# A nanobody against a catfish chemokine domain

The binder covered a surface formed by two loops, a short helix and neighbouring strands, where aliphatic and aromatic side chains lay among basic ones. This surface belonged to a chemokine interleukin-8-like domain-containing protein from Tachysurus vachellii. All structures and outcomes here were computed, and none was measured.

Target sequence: MTEGLFIQQPRCKCTKTIPMKFPDHLIVKMEKFQPGPHCKNTEIIATVKLIKLFTRCLNPDDVQVQNALKRRNLV

Starting nanobody: QVQLVESGGGLVRTGGSLRLSCAASGSVGRDYLWKWYRQAPGLQREWIATILGPTLRDYASSVEGRFTGSRENEETVYLYLNNLEPEDTAVYYCEVFDFEDYESYWGQGTQVTVSS

The predicted pose of the binder on its target:
């Protein structure tokens, strides 16, 4: 079986990332996606609630993002 | 696009108080993260306060207990500066982060000068 049978859309979930400019406790969901065949980047996706819900891609190199991952045992 | 205007800075003596304001113009009904920063001469810009929605506030330890942030309405926030010291001399800036367009917007700053 070649890798071709597993090919999906060959691109990352995130087109751009933002730094974490909000307190950790506003995050209601956080997911870490490891590099793989379709994306060589680590991708961090957070759902944040102010008044509305926002789902955003966070910069993995941001210290605040790494701290948030550690608090959630996602490192 | 959001335009921010800070006001309320000035010259005060040690122990004095000021109220800074930051007013936003632009899209109505947006969810903003409001932050206050300051920059003293020759130093890096320092975060001092975040105003989170209607009720939650967060402060840098250097100003906690002396400065109080408040939200007047969806378009205006205040920063109350109490028991001012010469070390509080700086240009004070507000920032909004708009989650809908991923952009930060900054005001021009307002000068606070605390004399001995």
């Amino acid at each position: 079986m070649t890798e071709g049978l597993f090919i999906q859309q060959p691109r990352c979930k995130c087109t751009k990332t933002i730094p974490m400019k909000f307190p950790d406790h506003l995050i209601v969901k956080m997911e870490k996606f490891q590099p793989g065949p379709h994306c060589k980047n680590t991708e961090i996706i957070a759902t944040v609630k102010l008044i509305k819900l926002f789902t955003r891609c966070l910069n993995p190199d941001d210290v605040q993002v790494q701290n948030a991952l550690k608090r959630r045992n996602l490192v | 696009q959001v335009q921010l205007v800070e006001s309320g800075g000035g010259l005060v003596r040690t122990g004095g108080s000021l109220r800074l304001s930051c007013a936003a113009s632009g899209s109505v009904g947006r969810d903003y993260l409001w932050k206050w920063y300051r920059q003293a001469p020759g130093l890096q810009r320092e975060w001092i306060a975040t105003i989170l929605g209607p009720t939650l506030r967060d402060y840098a330890s250097s100003v906690e207990g002396r400065f109080t942030g408040s939200r007047e309405n969806e378009e205006t926030v205040y920063l109350y500066l109490n028991n001012l010291e010469p070390e509080d001399t700086a240009v004070y800036y507000c920032e909004v982060f708009d989650f809908e367009d991923y952009e930060s917007y900054w005001g021009q700053g307002t000068q606070v000068t605390v004399s001995s």

Residues are numbered sequentially along each chain, without an antibody numbering scheme. Each variant carried swaps in the nanobody and was compared with the template, the best design up to that point.

## Phe99Leu

Phe99Leu, in CDR3, ranked worse. Phe99 had rested against the target's Phe22, Val48, Leu50 and Phe54, with a backbone hydrogen bond to Arg56. The variant could not be placed reliably, perhaps because leucine filled this hydrophobic patch less fully than a ring.

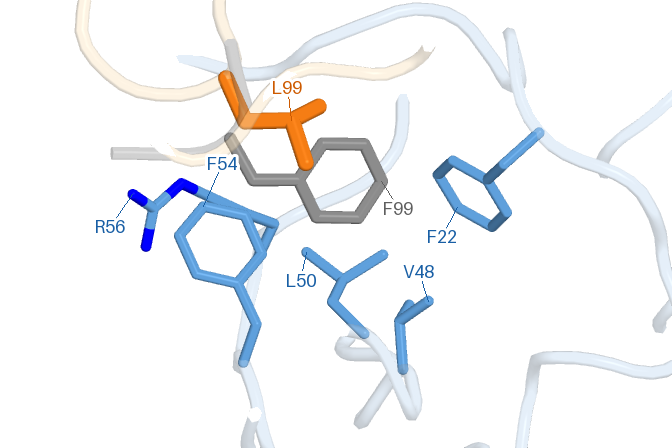
Phe99Leu beside target Phe22, Val48, Leu50 and Phe54, with the old side chain gray, the new one orange and target residues blue. Each close-up shows one of several predicted models, with close polar atoms joined by dashes; the text follows the consensus of the predictions, so the two can differ.

## Tyr102Lys

Predicted binding was reduced by Tyr102Lys in CDR3. The tyrosine had lain against target Ile18, whereas the variant's position was uncertain. A flexible, charged chain was probably a poor partner for isoleucine.

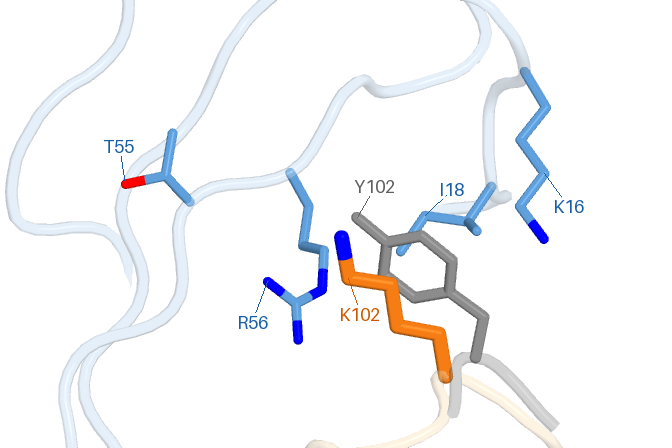
Tyr102Lys, overlaid on the template's pose, near target Lys16, Ile18 and Arg56.

## Tyr102Gln

Tyr102Gln also ranked worse and gave no dependable binding mode. Glutamine is neutral, so the missing ring against target Ile18 explained both results more simply than charge did.

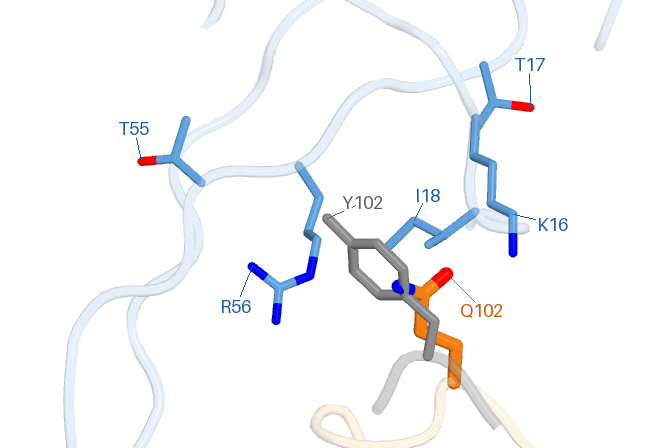
Tyr102Gln near target Lys16, Thr17 and Ile18.

## Phe97Leu

The modelled interaction became much stronger with Phe97Leu in CDR3, and this variant became the template. Both side chains touched target Lys21. Binder Tyr102 gained contact with target Phe22, while binder Glu100 left Phe54. The smaller leucine may have let the loop settle more closely.

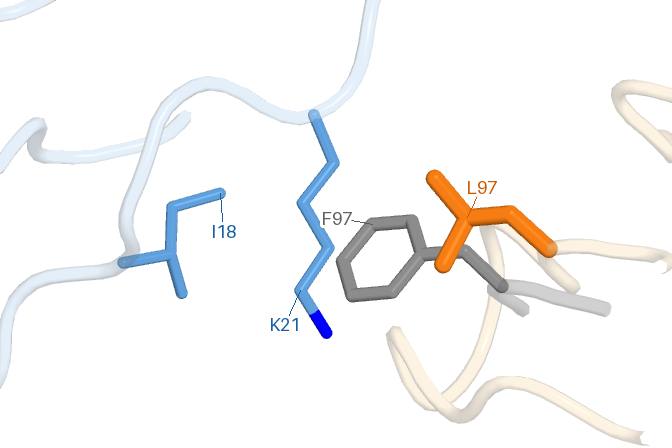
Phe97Leu beside target Ile18 and Lys21.

## Arg30Glu

Arg30Glu, in CDR1, improved predicted binding and was kept. Arginine had found no steady partner, but glutamate met target Ile51. Binder Leu33 also reached target Leu50, and the backbone of binder Glu100 hydrogen-bonded to Arg56. The charge reversal plausibly suited a loop bearing the target's Lys52.

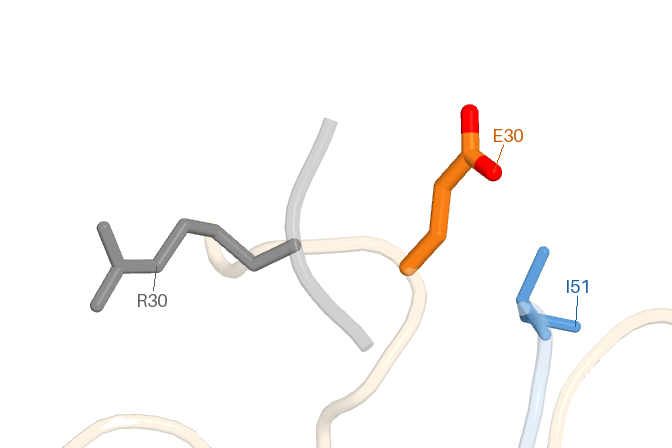
Arg30Glu beside target Ile51.

## Phe99Ile

Phe99Ile ranked far worse. No trustworthy pose replaced the one in which the ring met target Phe22, Val48, Leu50 and Phe54. As with leucine, hydrophobicity alone seemed insufficient.

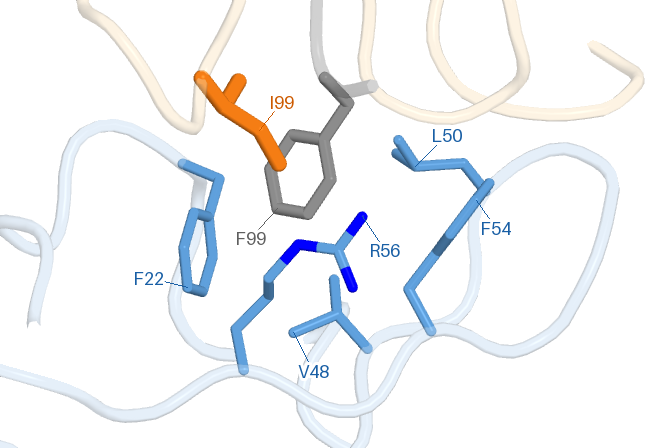
Phe99Ile among target Phe22, Val48, Leu50 and Phe54.

## Ser104Arg

With Ser104Arg in CDR3, predicted binding fell sharply. Serine had only grazed target Lys21, and the variant's placement was unresolved. A long cation beside that lysine may have brought crowding and repulsion.

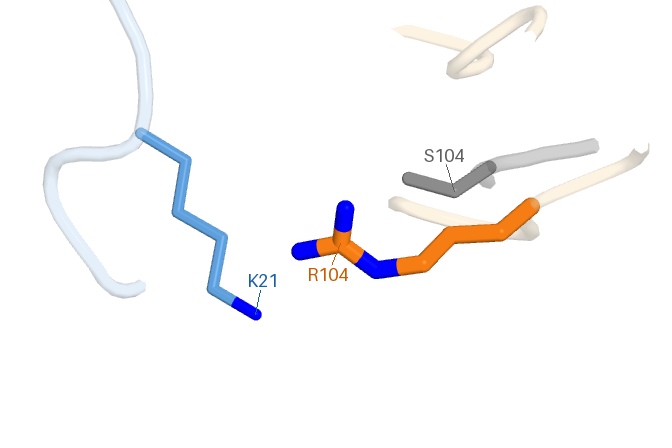
Ser104Arg near target Lys21.

## Glu30Asp/Leu33Phe/Tyr102Thr

Glu30Asp/Leu33Phe/Tyr102Thr ranked much worse. In the template, Glu30 touched target Ile51, and Leu33 in CDR1 touched Phe22 and Leu50. Tyr102 by then ran along Ile18, Pro19, Lys21 and Phe22, hydrogen-bonding to the backbone of Pro19 and Lys21. Threonine could hardly span that stretch, but the variant had no reliable pose and no swap was isolated.

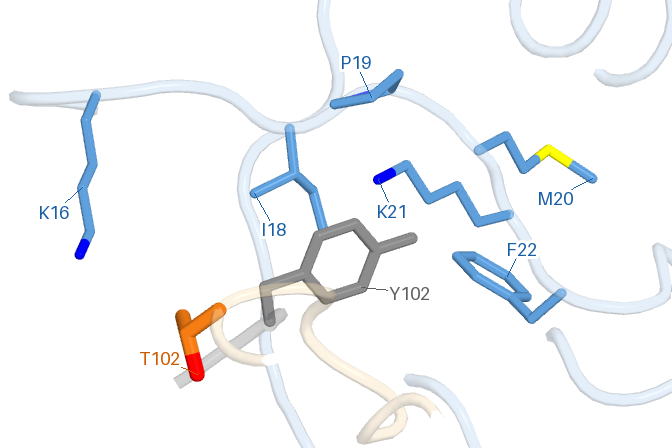
Tyr102Thr, overlaid on the template's pose, near target Ile18, Pro19, Lys21 and Phe22.

## Asp31Lys/Glu100Lys/Tyr102Arg

The modelled interaction weakened greatly with Asp31Lys/Glu100Lys/Tyr102Arg, leaving no credible arrangement. Asp31 in CDR1 had hydrogen-bonded to the backbone of target Ile51 and Lys52, and Glu100 had formed a salt bridge with Lys52. Added positive charge probably opposed this basic surface, though losing the Tyr102 ring may also have mattered.

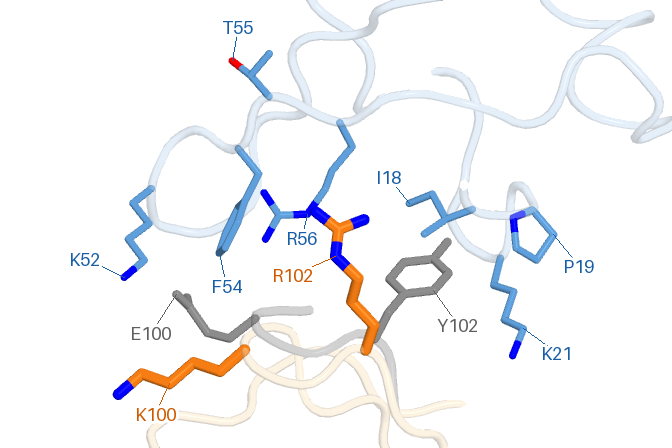
Tyr102Arg and Glu100Lys, overlaid on the template's pose, near target Ile18, Lys21, Lys52 and Arg56.

## Gly29Ser/Asp31Tyr/Leu52Ile

Gly29Ser/Asp31Tyr/Leu52Ile ranked better and became the template. In CDR1, Ser29 brushed target Ile51, where glycine had made no steady contact. Tyr31 kept only Phe54 among the aspartate's partners, giving up the backbone hydrogen bonds. In CDR2, Ile52 met target Leu26, whereas leucine had met Leu50.

Binder Leu33 also reached Leu26 and framework Arg71 reached Ile51, while Glu100 lost its bonds to Lys52 and Arg56. New hydrophobic packing may have outweighed the polar losses, but no single swap could be credited.

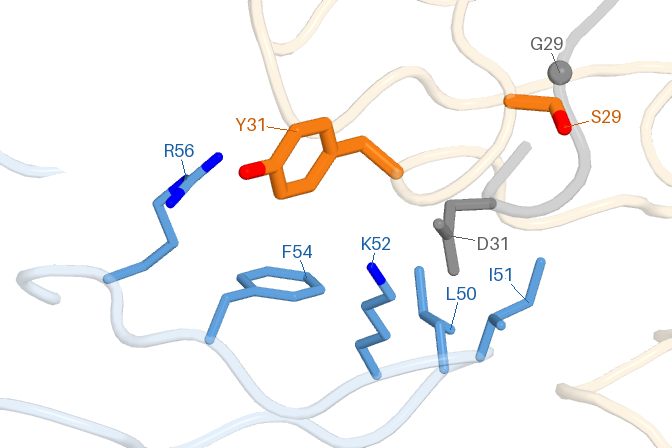
Asp31Tyr and Gly29Ser beside target Ile51, Lys52 and Phe54.

## Leu33Met

Predicted binding was greatly reduced by Leu33Met. Leucine had touched both Phe22 and Leu26 of the target, and methionine kept only Phe22. Binder Arg71 left Ile51, although Ile52 gained Leu50. The branched leucine apparently fitted better than a flexible, linear chain.

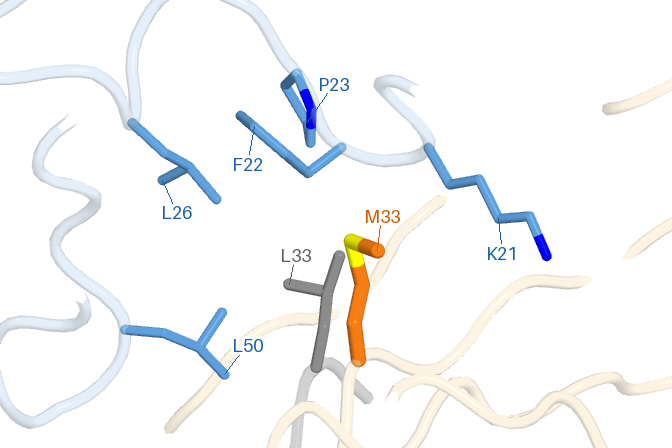
Leu33Met near target Phe22, Leu26 and Leu50.

## Gly53Ser/Leu56Phe/Tyr102Phe

Gly53Ser/Leu56Phe/Tyr102Phe ranked far worse. In CDR2, Gly53 had skimmed target Leu50 and Ile51, and serine skimmed only Leu50. Phe56 lost the leucine's contact with His25. Phe102 kept the tyrosine's packing but, lacking a hydroxyl, made no hydrogen bonds to Pro19 or Lys21.

Binder Leu97 also left Lys21, while Ile52 gained His25 and Phe99 gained Ile18. The missing hydrogen bonds were one possible cause among several.

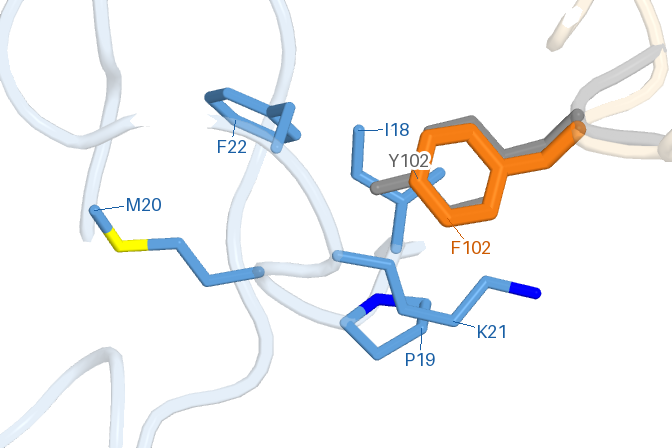
Tyr102Phe beside target Ile18, Pro19, Lys21 and Phe22.

## Tyr32Ile

Tyr32Ile, in CDR1, weakened the modelled interaction. Either residue made only marginal contact with target Leu50. Binder Phe99 lost Val48 while Glu100 gained a salt bridge with Arg56, so the tyrosine may have acted indirectly by supporting CDR3.

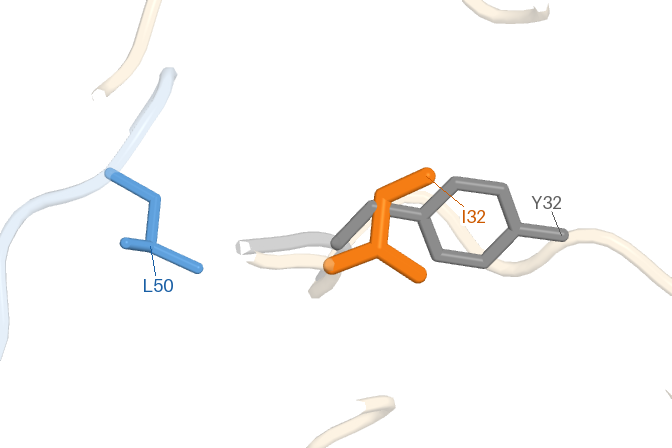
Tyr32Ile near target Leu50.

## Leu33Phe/Asp58Tyr/Leu97Glu

Leu33Phe/Asp58Tyr/Leu97Glu caused a large drop in predicted binding, and the complex was poorly defined. Leu33 had contacted target Phe22 and Leu26, Asp58 in CDR2 had hydrogen-bonded to His25, and Leu97 had lain against Lys21. Glutamate's potential to pair with that lysine did not rescue the combination, whose separate effects remained unknown.

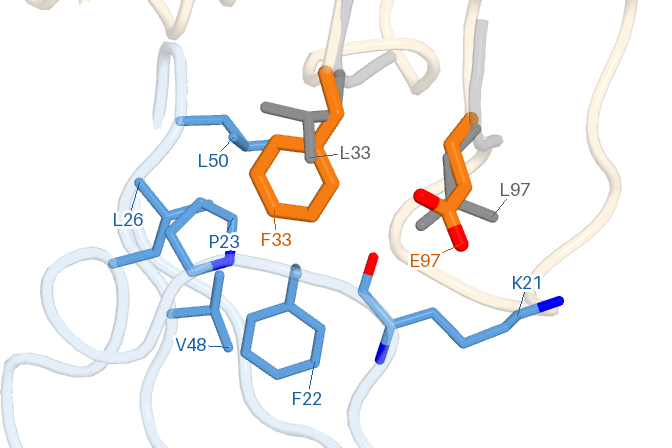
Leu33Phe and Leu97Glu, overlaid on the template's pose, near target Lys21, Phe22 and Leu26.

## Tyr102Asp

Tyr102Asp ranked far worse, with no convincing pose. Aspartate probably could neither cover target Ile18, Pro19, Lys21 and Phe22 nor reach the tyrosine's backbone partners. Negative charge was no substitute, even on a basic target.

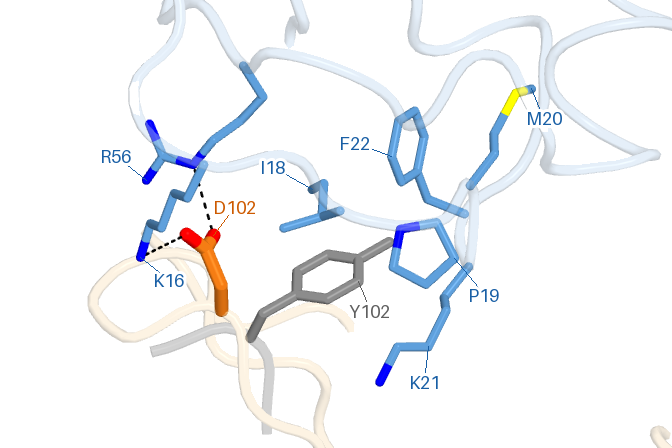
Tyr102Asp near target Ile18, Pro19, Lys21 and Phe22.

## Tyr32Phe/Asp58Glu/Phe99Val

The modelled interaction was much weaker for Tyr32Phe/Asp58Glu/Phe99Val, and its geometry was uncertain. The swaps removed a hydroxyl near target Leu50, lengthened the partner of His25 and took the ring from the hydrophobic patch. Earlier results at position 99 made valine a likely contributor, though it was not tested alone.

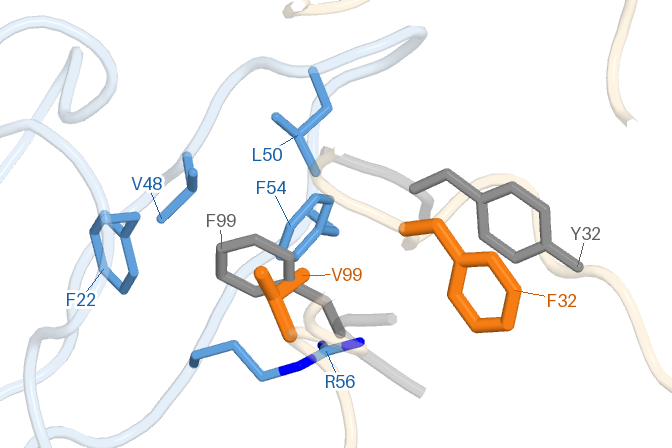
Phe99Val and Tyr32Phe near target Phe22, Val48, Leu50 and Phe54.

## Tyr31His

Tyr31His reduced predicted binding. Histidine still touched target Phe54, but binder Leu33 lost Leu26 and Arg71 lost Ile51. The larger tyrosine may have helped hold the nanobody in a position that allowed those contacts.

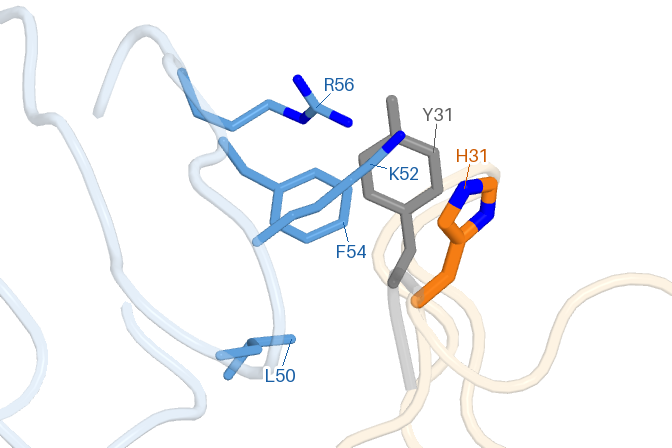
Tyr31His near target Lys52 and Phe54.

## Glu30Leu/Tyr31Thr/Glu100Trp

Glu30Leu/Tyr31Thr/Glu100Trp ranked much worse. Glu30 had formed a salt bridge with target Lys52 in this template, whereas leucine lay against Ile51. Thr31 kept Phe54, and Trp100 only brushed Lys52 and Arg56, much as glutamate had brushed Arg56. Binder Leu33 and Arg71 again lost Leu26 and Ile51. Removing two acids and the tyrosine could all have contributed.

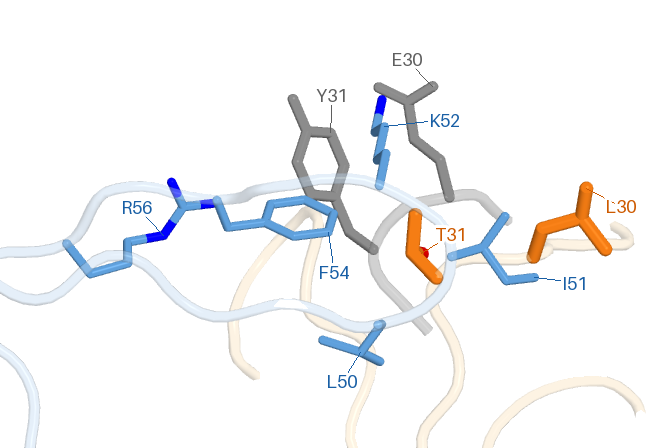
Tyr31Thr and Glu30Leu near target Ile51, Lys52 and Phe54.

## The resulting design

The best design carried Gly29Ser/Arg30Glu/Asp31Tyr/Leu52Ile/Phe97Leu. It ranked far better than the starting nanobody, and its interface was predicted with confidence.

Final sequence: QVQLVESGGGLVRTGGSLRLSCAASGSVSEYYLWKWYRQAPGLQREWIATIIGPTLRDYASSVEGRFTGSRENEETVYLYLNNLEPEDTAVYYCEVLDFEDYESYWGQGTQVTVSS

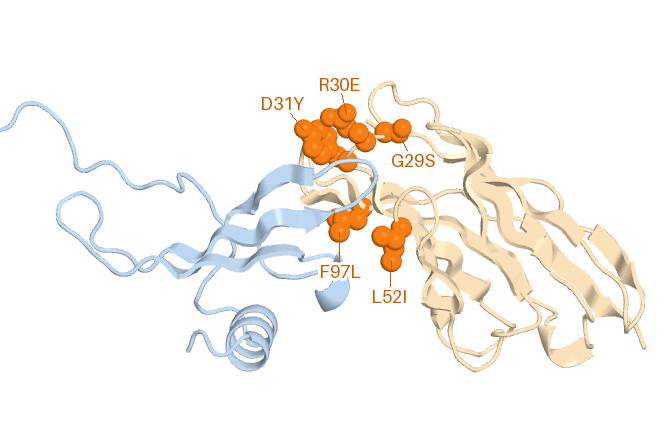
The whole final complex, with the target pale blue, the binder pale orange and side chains that differ from the start as orange spheres.

## What this target asked of a binder

The predictions favored two aromatic anchors in CDR3. Phe99 covered the target's Phe22, Val48, Leu50 and Phe54, while Tyr102 lay along the loop from Ile18 to Phe22 and hydrogen-bonded to its backbone. Every variant that replaced either anchor ranked worse.

Around them, the models preferred leucine at 97 against target Lys21, leucine at 33 against Phe22 and Leu26, tyrosine at 31 against Phe54, and glutamate at 30 opposite Lys52. Tyr32 seemed to give indirect support. Binder Ile52 on Leu26, Leu56 and Asp58 on His25, and Arg71 on Ile51 completed the interface, though none was tested alone.

The predictions argued against aliphatic residues at 99, non-aromatic polar residues at 102, methionine at 33, and added positive charge facing the target's lysines and arginine. They favored acidity where it could meet a basic partner without displacing a hydrophobic contact.